# Design review: a minibinder against dihydroneopterin aldolase

The starting design is a helical minibinder of 87 residues that sits on a largely loop-built surface of dihydroneopterin aldolase, a folate biosynthesis enzyme, from Pseudomonadota.

Target sequence: MPQTAKIILTDLALPARIGTYGPGDTVPEAHLLDLTLWTDPALVLVAGDGMAHVFDYDPLVAEIDRLARDGHYATQEWLMTRIARACAAHAPIRMLDMTLRKHPVRAGSGALGVSLHLDAQALAGLR

Starting design: GKKIKLSEEDYKELDKMFDEIREKIKEYGVDKKLEMKLAVAQMAYQSIEKAEEVKEEVKKVKNKELRKSLENSLDKIIEFLEEREKQ

The two are predicted to dock like this:
């Protein structure tokens, strides 16, 4: 059976401004990112200990935080697109799943999210 | 409640006022909770209530000079909105 490896980031709260809300609208209090990144199994089932044997995700997380703060977005989809392109810049990332959701959306409850899957060909095309 | 009437120029000025606060917060590396509350207030641009919630969070900032600067900036936003609410 083929071996798979992935790096997961769940429930990352982003300090993002997305959309505008008037009187009577429920204003989201959080924008939460879930991100799954498929990578070479050799970067998880490693030959030795040390940073030389793994994917260093810290620069990617820092870039995601920078993108979240980079202006007032009109839509979740535009921020998601920019994050996908940032992921594509890292050669070890082969495929991704991403969900960006806002909460609450109605009467103090509920979440509304958009989800994106990019297979290896699609992600390579963003490079 | 009473609607606040904002022109296109008012929206631009409000965004500028919020962005100036954001730059101060960025320079000092304050708590992410404050940063997120500021983002909420900016998205709810007409809400004096949301701006006041940011002021409450600002009270927790220990650096006295920064705290006073942030309070003053938020007071200007609230006054800006209050003036337009009266019209």
């Amino acid at each position: 059976m083929p071996q798979t490896a992935k790096i997961i980031l769940t429930d990352l709260a982003l300090p993002a401004r997305i959309g505008t809300y008037g009187p009577g609208d429920t204003v989201p209090e959080a924008h939460l990112l879930d991100l799954t990144l498929w990578t070479d199994p050799a970067l998880v089932l490693v030959a030795g200990d040390g940073m030389a044997h793994v994917f260093d995700y810290d620069p990617l997380v820092a870039e995601i935080d920078r993108l979240a703060r980079d202006g007032h977005y009109a839509t979740q989809e535009w921020l998601m697109t920019r994050i996908a392109r940032a992921c594509a810049a890292h050669a070890p990332i082969r495929m991704l799943d991403m969900t960006l959701r806002k909460h609450p959306v109605r009467a103090g409850s509920g979440a509304l999210g958009v989800s994106l899957h990019l297979d290896a060909q699609a992600l390579a095309g963003l490079r | 409640g009473k609607k606040i009437k904002l022109s296109e120029e008012d929206y631009k000025e409000l965004d500028k006022m919020f962005d100036e606060i954001r730059e101060k917060i960025k320079e000092y590396g304050v708590d992410k909770k404050l940063e997120m509350k500021l983002a909420v207030a900016q998205m709810a641009y007409q809400s004096i209530e949301k701006a006041e919630e940011v002021k409450e969070e600002v009270k927790k900032v220990k650096n006295k000079e920064l705290r006073k600067s942030l309070e003053n900036s938020l007071d200007k936003i609230i006054e800006f909105l209050e003036e337009r609410e009266k019209q």

All structures and outcomes here come from computation, not from laboratory measurement.

Helix 2 supplies most of the interface. Its Met43 lies among the target's Arg17, Ile18, Tyr21 and His31 and shares a backbone hydrogen bond with that tyrosine. Glu35 forms a salt bridge with target Arg69, and Asp19 on helix 1 forms another with target Arg17. In the loop after helix 2, Ala44, Tyr45 and Gln46 rest on the target's Val27, Thr20 and Pro23, respectively.

Each candidate is made from and compared with the working design, the best so far, and replaces it only by ranking higher. Residues belong to the binder unless assigned to the target.

## The rim of the interface

The first candidate has tryptophan in place of Val40, a helix 2 residue lying against target Glu29. It ranks lower, and its position on the target is uncertain. The large indole ring may not fit the space that valine occupies.

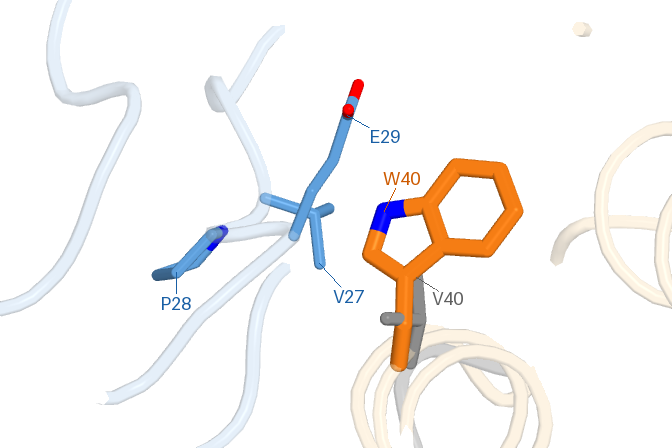
Tryptophan (orange) in place of Val40 (gray), with the target's Val27, Pro28 and Glu29 in blue. These views use one predicted model apiece and draw its polar contacts as dashes; the description keeps to bonds found in a majority of the models.

Next come lysine in place of Arg22, which lies against the like-charged target Arg17, and leucine in place of Lys32, which touches target Pro15 and hydrogen-bonds to the backbone of target Ala13. The pair is predicted to be tolerated, but is not kept. Lys22 preserves the meeting of positive charges, Leu32 retains only the proline contact, and Glu35 stops packing against target Arg69. The lost hydrogen bond seems dispensable in this combination.

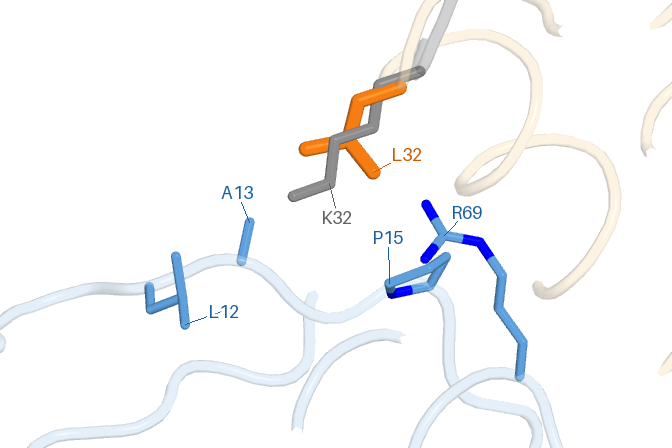
Leucine in place of Lys32, near the target's Ala13, Pro15 and Arg69.

Asparagine in place of Ser47 alters a loop residue with no lasting hold on the target. Predicted affinity rises, and this becomes the working design. Asn47 makes no consistent contact either, and Tyr45 eases away from target Thr20, so the contacts do not explain the gain.

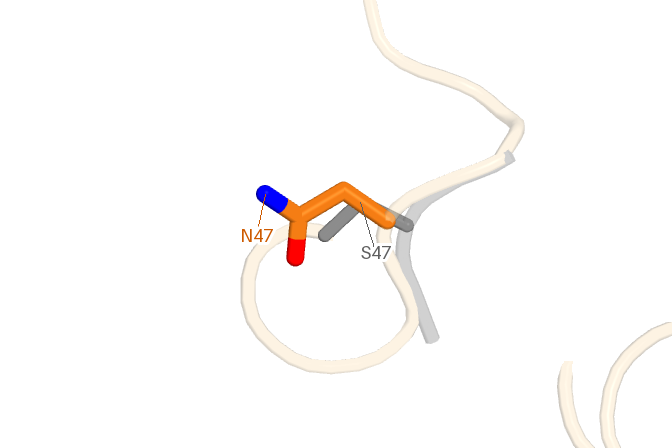
Asparagine in place of Ser47, with no target residue near enough to show.

## Met43 and its surroundings

One candidate combines alanine in place of Gln42, glutamine in place of Met43 and lysine in place of Glu82. Gln42 touches target Arg17, Met43 fills the niche beside it, and Glu82 on helix 4 is outside the interface. The result is a predicted loss. Ala42 still touches the arginine, while Gln43 adds hydrogen bonds to the target's His31 and its Ile18 and Pro28 backbones. These may not repay the lost nonpolar packing, though three mutations and shifts elsewhere obscure the cause.

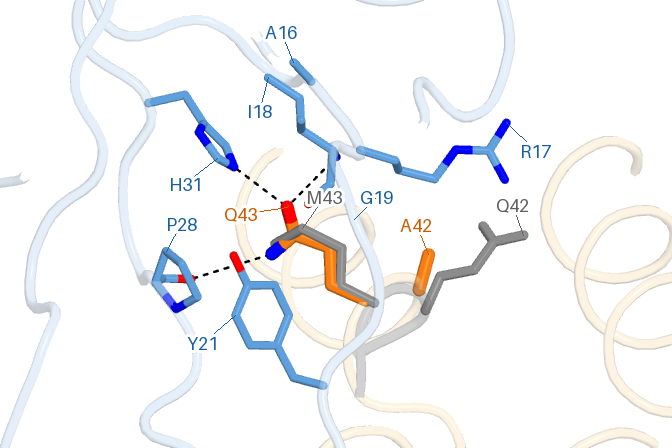
Glutamine in place of Met43 and alanine in place of Gln42, with the target's Arg17, Ile18, Tyr21, Pro28 and His31.

Glutamine in place of Met43, alone, isolates the side chain among the target's Arg17, Ile18, Tyr21 and His31. Predicted affinity falls sharply, and no reliable binding pose emerges. The two residues are similar in size, which suggests that the site prefers methionine's nonpolar thioether to an amide that must shed water to enter.

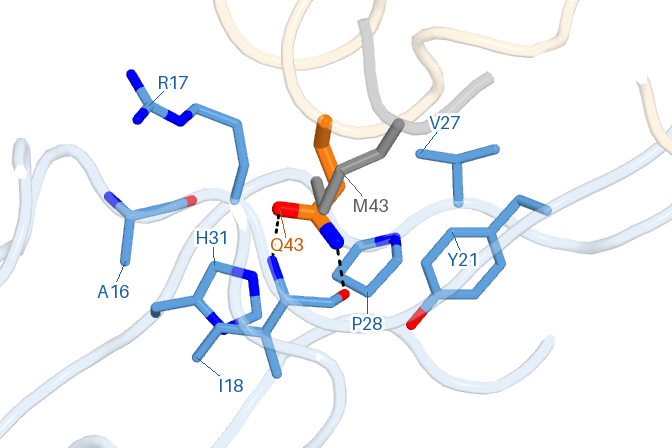
Glutamine in place of Met43, among the target's Arg17, Ile18, Tyr21 and His31.

Glutamine in place of Met43 is then paired with leucine in place of Ala39, which only grazes the target's Ala16 and Arg17. This candidate ranks far lower and cannot be placed with confidence. Extra nonpolar bulk one helical turn away apparently does not make up for the methionine.

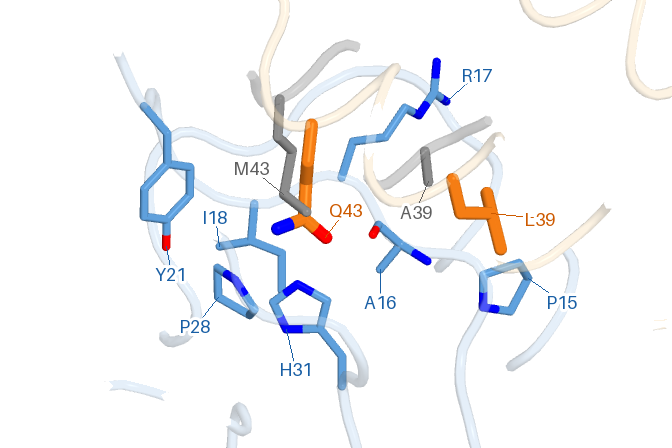
Glutamine in place of Met43 and leucine in place of Ala39, with the target's Pro15, Arg17, Tyr21 and His31.

Another candidate carries glutamine in place of Glu35, valine in place of Met43 and valine in place of Ala44. These alter the salt bridge to target Arg69, the methionine niche and a contact with target Val27. The set is predicted to be severely damaging, and its pose is unresolved. A short, branched valine probably cannot match methionine's reach, but the lost charge or added bulk at position 44 could also contribute.

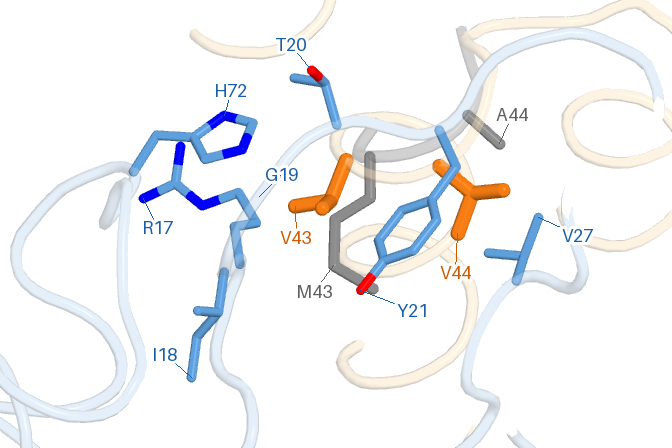
Valine in place of both Met43 and Ala44, overlaid on the earlier design's pose beside the target's Arg17, Ile18, Tyr21 and Val27.

## Helix 2 and its neighbours

Methionine in place of Arg22, isoleucine in place of Met36 and leucine in place of Ala39 come together. Arg22 lies against target Arg17, Met36 against the target's Ala13, Pro15 and Ala30, and Ala39 lightly against its Ala16 and Arg17. Predicted affinity falls. With no dependable model of the complex, the loss cannot be traced to one mutation.

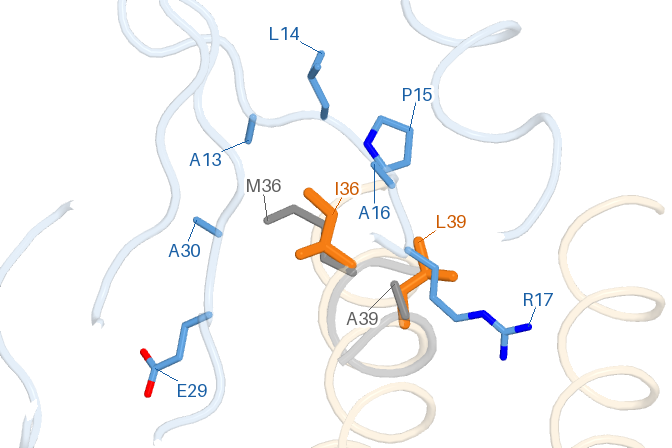
Isoleucine in place of Met36 and leucine in place of Ala39, near the target's Ala13, Pro15, Arg17 and Ala30.

The next candidate has arginine in place of Tyr45, which skims target Thr20, and glutamate in place of Lys50, a helix 3 residue resting on target Val27. The predicted loss is large, and the binder finds no convincing position. Repulsion between Glu50 and nearby target Glu29 is one possibility, but neither mutation is tested alone.

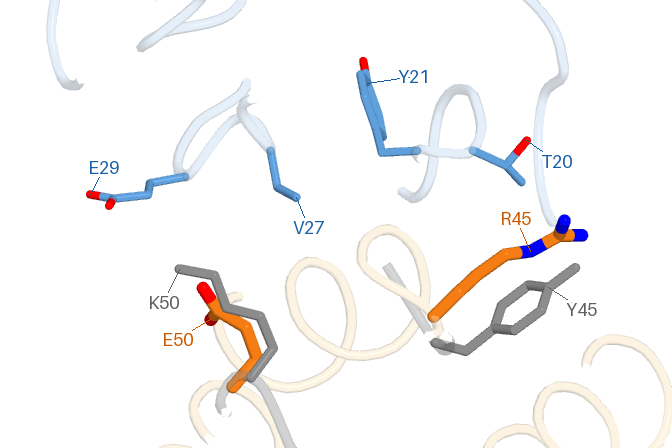
Arginine in place of Tyr45 and glutamate in place of Lys50, with the target's Thr20, Tyr21, Val27 and Glu29.

Glycine goes in place of Lys32, which in the working design bonds to the backbone of target Ala13 and forms a salt bridge with target Asp65. The candidate ranks lower. Gly32 has no stable contact, and Met36 loses target Ala30, although Val40 gains target Val27. Since leucine is tolerated here in the earlier pair, the likelier problem is lost side-chain bulk or a loosened helix, more than lost charge.

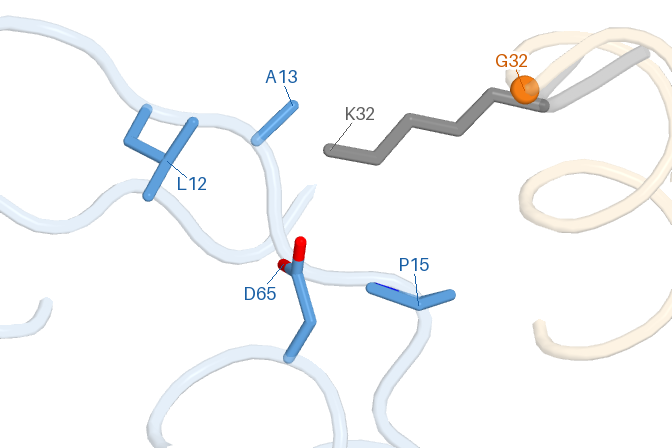
Glycine in place of Lys32, near the target's Ala13, Pro15 and Asp65.

Leucine in place of Ala39 now appears alone, where alanine just reaches the target's Ala16 and Arg17. It is predicted to be strongly damaging, leaving the pose in doubt. The larger side chain may lack room among the neighbours it has in this working design.

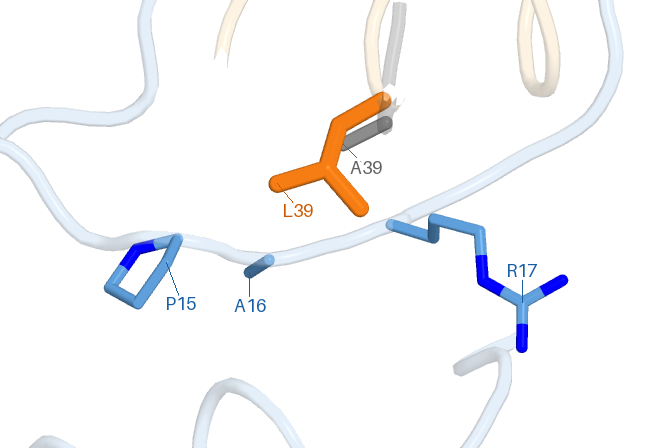
Leucine in place of Ala39, facing the target's Pro15, Ala16 and Arg17.

## Helices 1 and 2 around target Arg17

Glutamine in place of Arg22 and glycine in place of Gln42 change two residues touching target Arg17, and come with glutamate in place of Ser69, outside the interface. The trio is predicted to be advantageous and is carried forward. Gln22 lies against target Arg69, Gly42 only brushes the target, and Asp15 gains a salt bridge to target Arg17 and a hydrogen bond to target His72. Less positive charge and bulk around the target's Arg17 may let helix 1 settle better, though no single mutation can take the credit.

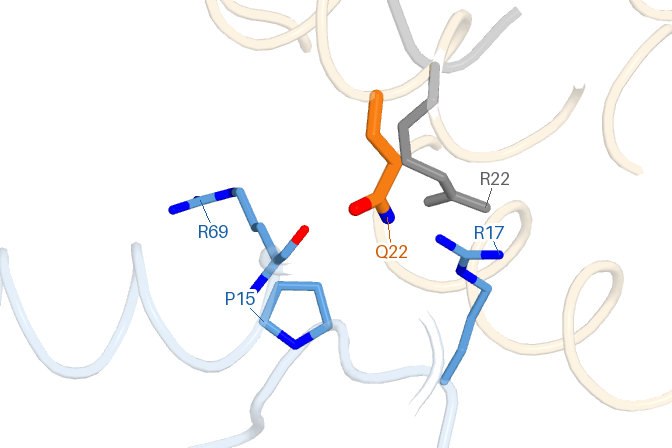
Glutamine in place of Arg22, with the target's Pro15, Arg17 and Arg69.

Isoleucine in place of Val40, beside target Glu29, is combined with glutamine in place of Met43, still in its niche. Predicted affinity drops steeply. Ile40 keeps valine's contact, while Gln43 trades packing against the target's Ile18 and His31 for hydrogen bonds. Given its effect alone, the glutamine is the likelier cause.

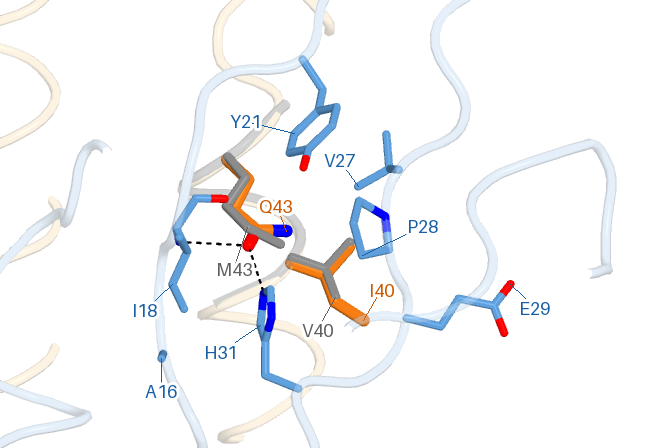
Glutamine in place of Met43 and isoleucine in place of Val40, with the target's Ile18, Tyr21, Glu29 and His31.

Valine in place of Lys26, which has no settled target contact, accompanies leucine in place of Ala39, which now rests on target Pro15. The candidate ranks higher and becomes the working design. Val26 meets target Arg69, and Leu39 spans the target's Pro15 and Arg17. Gln22 gains a hydrogen bond to that proline's backbone, Tyr45 gains one to target Arg17, and Met43 extends to target Val27. Leucine's effect thus seems to depend on context: Val26, the mutations adopted just before, or both may help accommodate it.

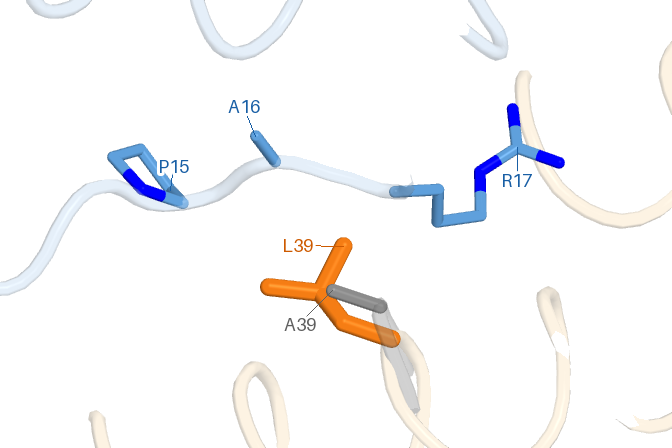
Leucine in place of Ala39, beside the target's Pro15, Ala16 and Arg17.

Arginine in place of Gly1, which grazes target Pro23, comes with tyrosine in place of Asp19, a salt-bridge partner of target Arg17. The outcome is a predicted loss. Arg1 makes no persistent contact, and Tyr19 lies against target Gly71, probably a poor exchange for a charge pair.

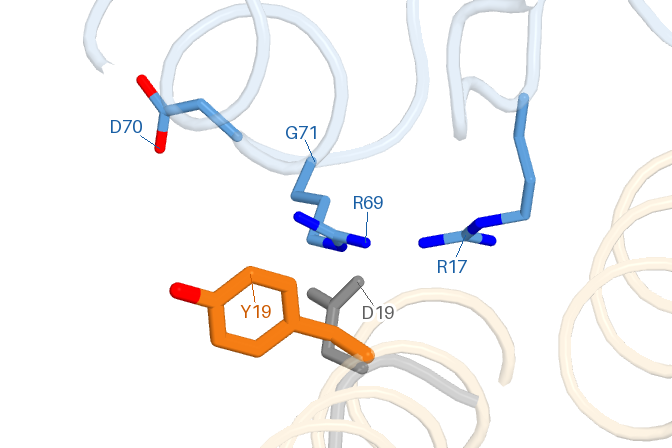
Tyrosine in place of Asp19, near the target's Arg17, Arg69 and Gly71.

Another candidate has lysine in place of Asp15, alanine in place of Leu39 and glutamine in place of Met43. All three original residues touch target Arg17, with Asp15 also holding target His72 and Leu39 target Pro15. It ranks far lower. Lys15 keeps only its packing against the histidine, Ala39 reaches only the proline, and Gln43 again makes polar bonds in the niche. Lost charge pairing and reduced nonpolar contact plausibly add up.

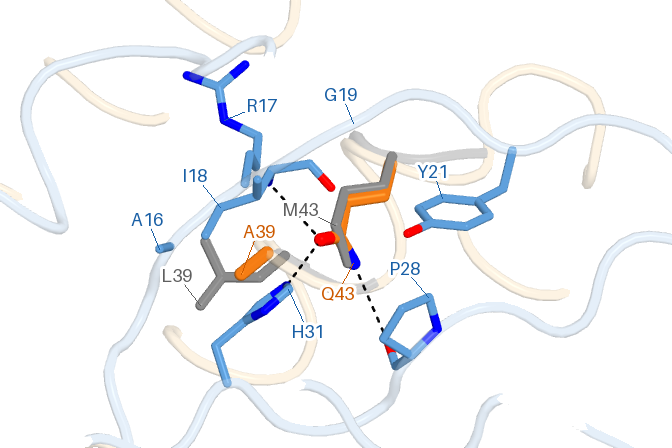
Glutamine in place of Met43 and alanine in place of Leu39, with the target's Arg17, Ile18, Tyr21 and His31.

## The loop beside target Pro23

Isoleucine in place of Gln46 changes a loop residue resting on target Pro23. Predicted affinity falls. Ile46 touches the target's Gly22 as well as its Pro23, but Tyr45 loses its hydrogen bond to target Arg17. The branched side chain may shift the loop at its neighbour's expense.

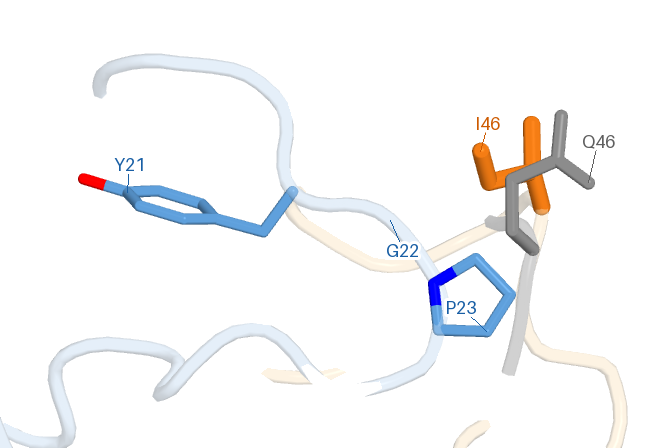
Isoleucine in place of Gln46, with the target's Tyr21, Gly22 and Pro23.

## The interface as a whole

The best design carries Gln22, Val26, Leu39, Gly42, Asn47 and Glu69. It ranks far above the start, and its interface is predicted with confidence.

Final design: GKKIKLSEEDYKELDKMFDEIQEKIVEYGVDKKLEMKLLVAGMAYQNIEKAEEVKEEVKKVKNKELRKELENSLDKIIEFLEEREKQ

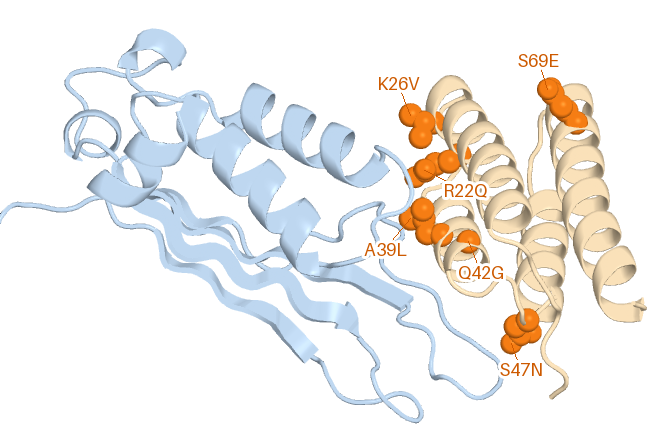
The final complex, with the target in pale blue, the binder in pale orange and side chains that differ from the start as orange spheres.

The predictions favor a long, flexible, nonpolar side chain at position 43, where methionine lies among the target's Arg17, Ile18, Tyr21, Val27 and His31. They favor acidic residues at 15 and 19 and a hydrogen-bonding tyrosine at 45 around target Arg17. Target Arg69 is met by acidic Glu35, neutral Gln22 and nonpolar Val26. Leucine at 39 is favored only in the design that also has Gln22, Val26, Gly42 and Glu69, so these are best kept together, along with the unexplained Asn47.

The predictions disfavor glutamine at 43 most consistently, even where it adds hydrogen bonds. They also weigh against tryptophan at 40, glycine at 32 and isoleucine at 46, and, less directly, against giving up the acidic partners of target Arg17.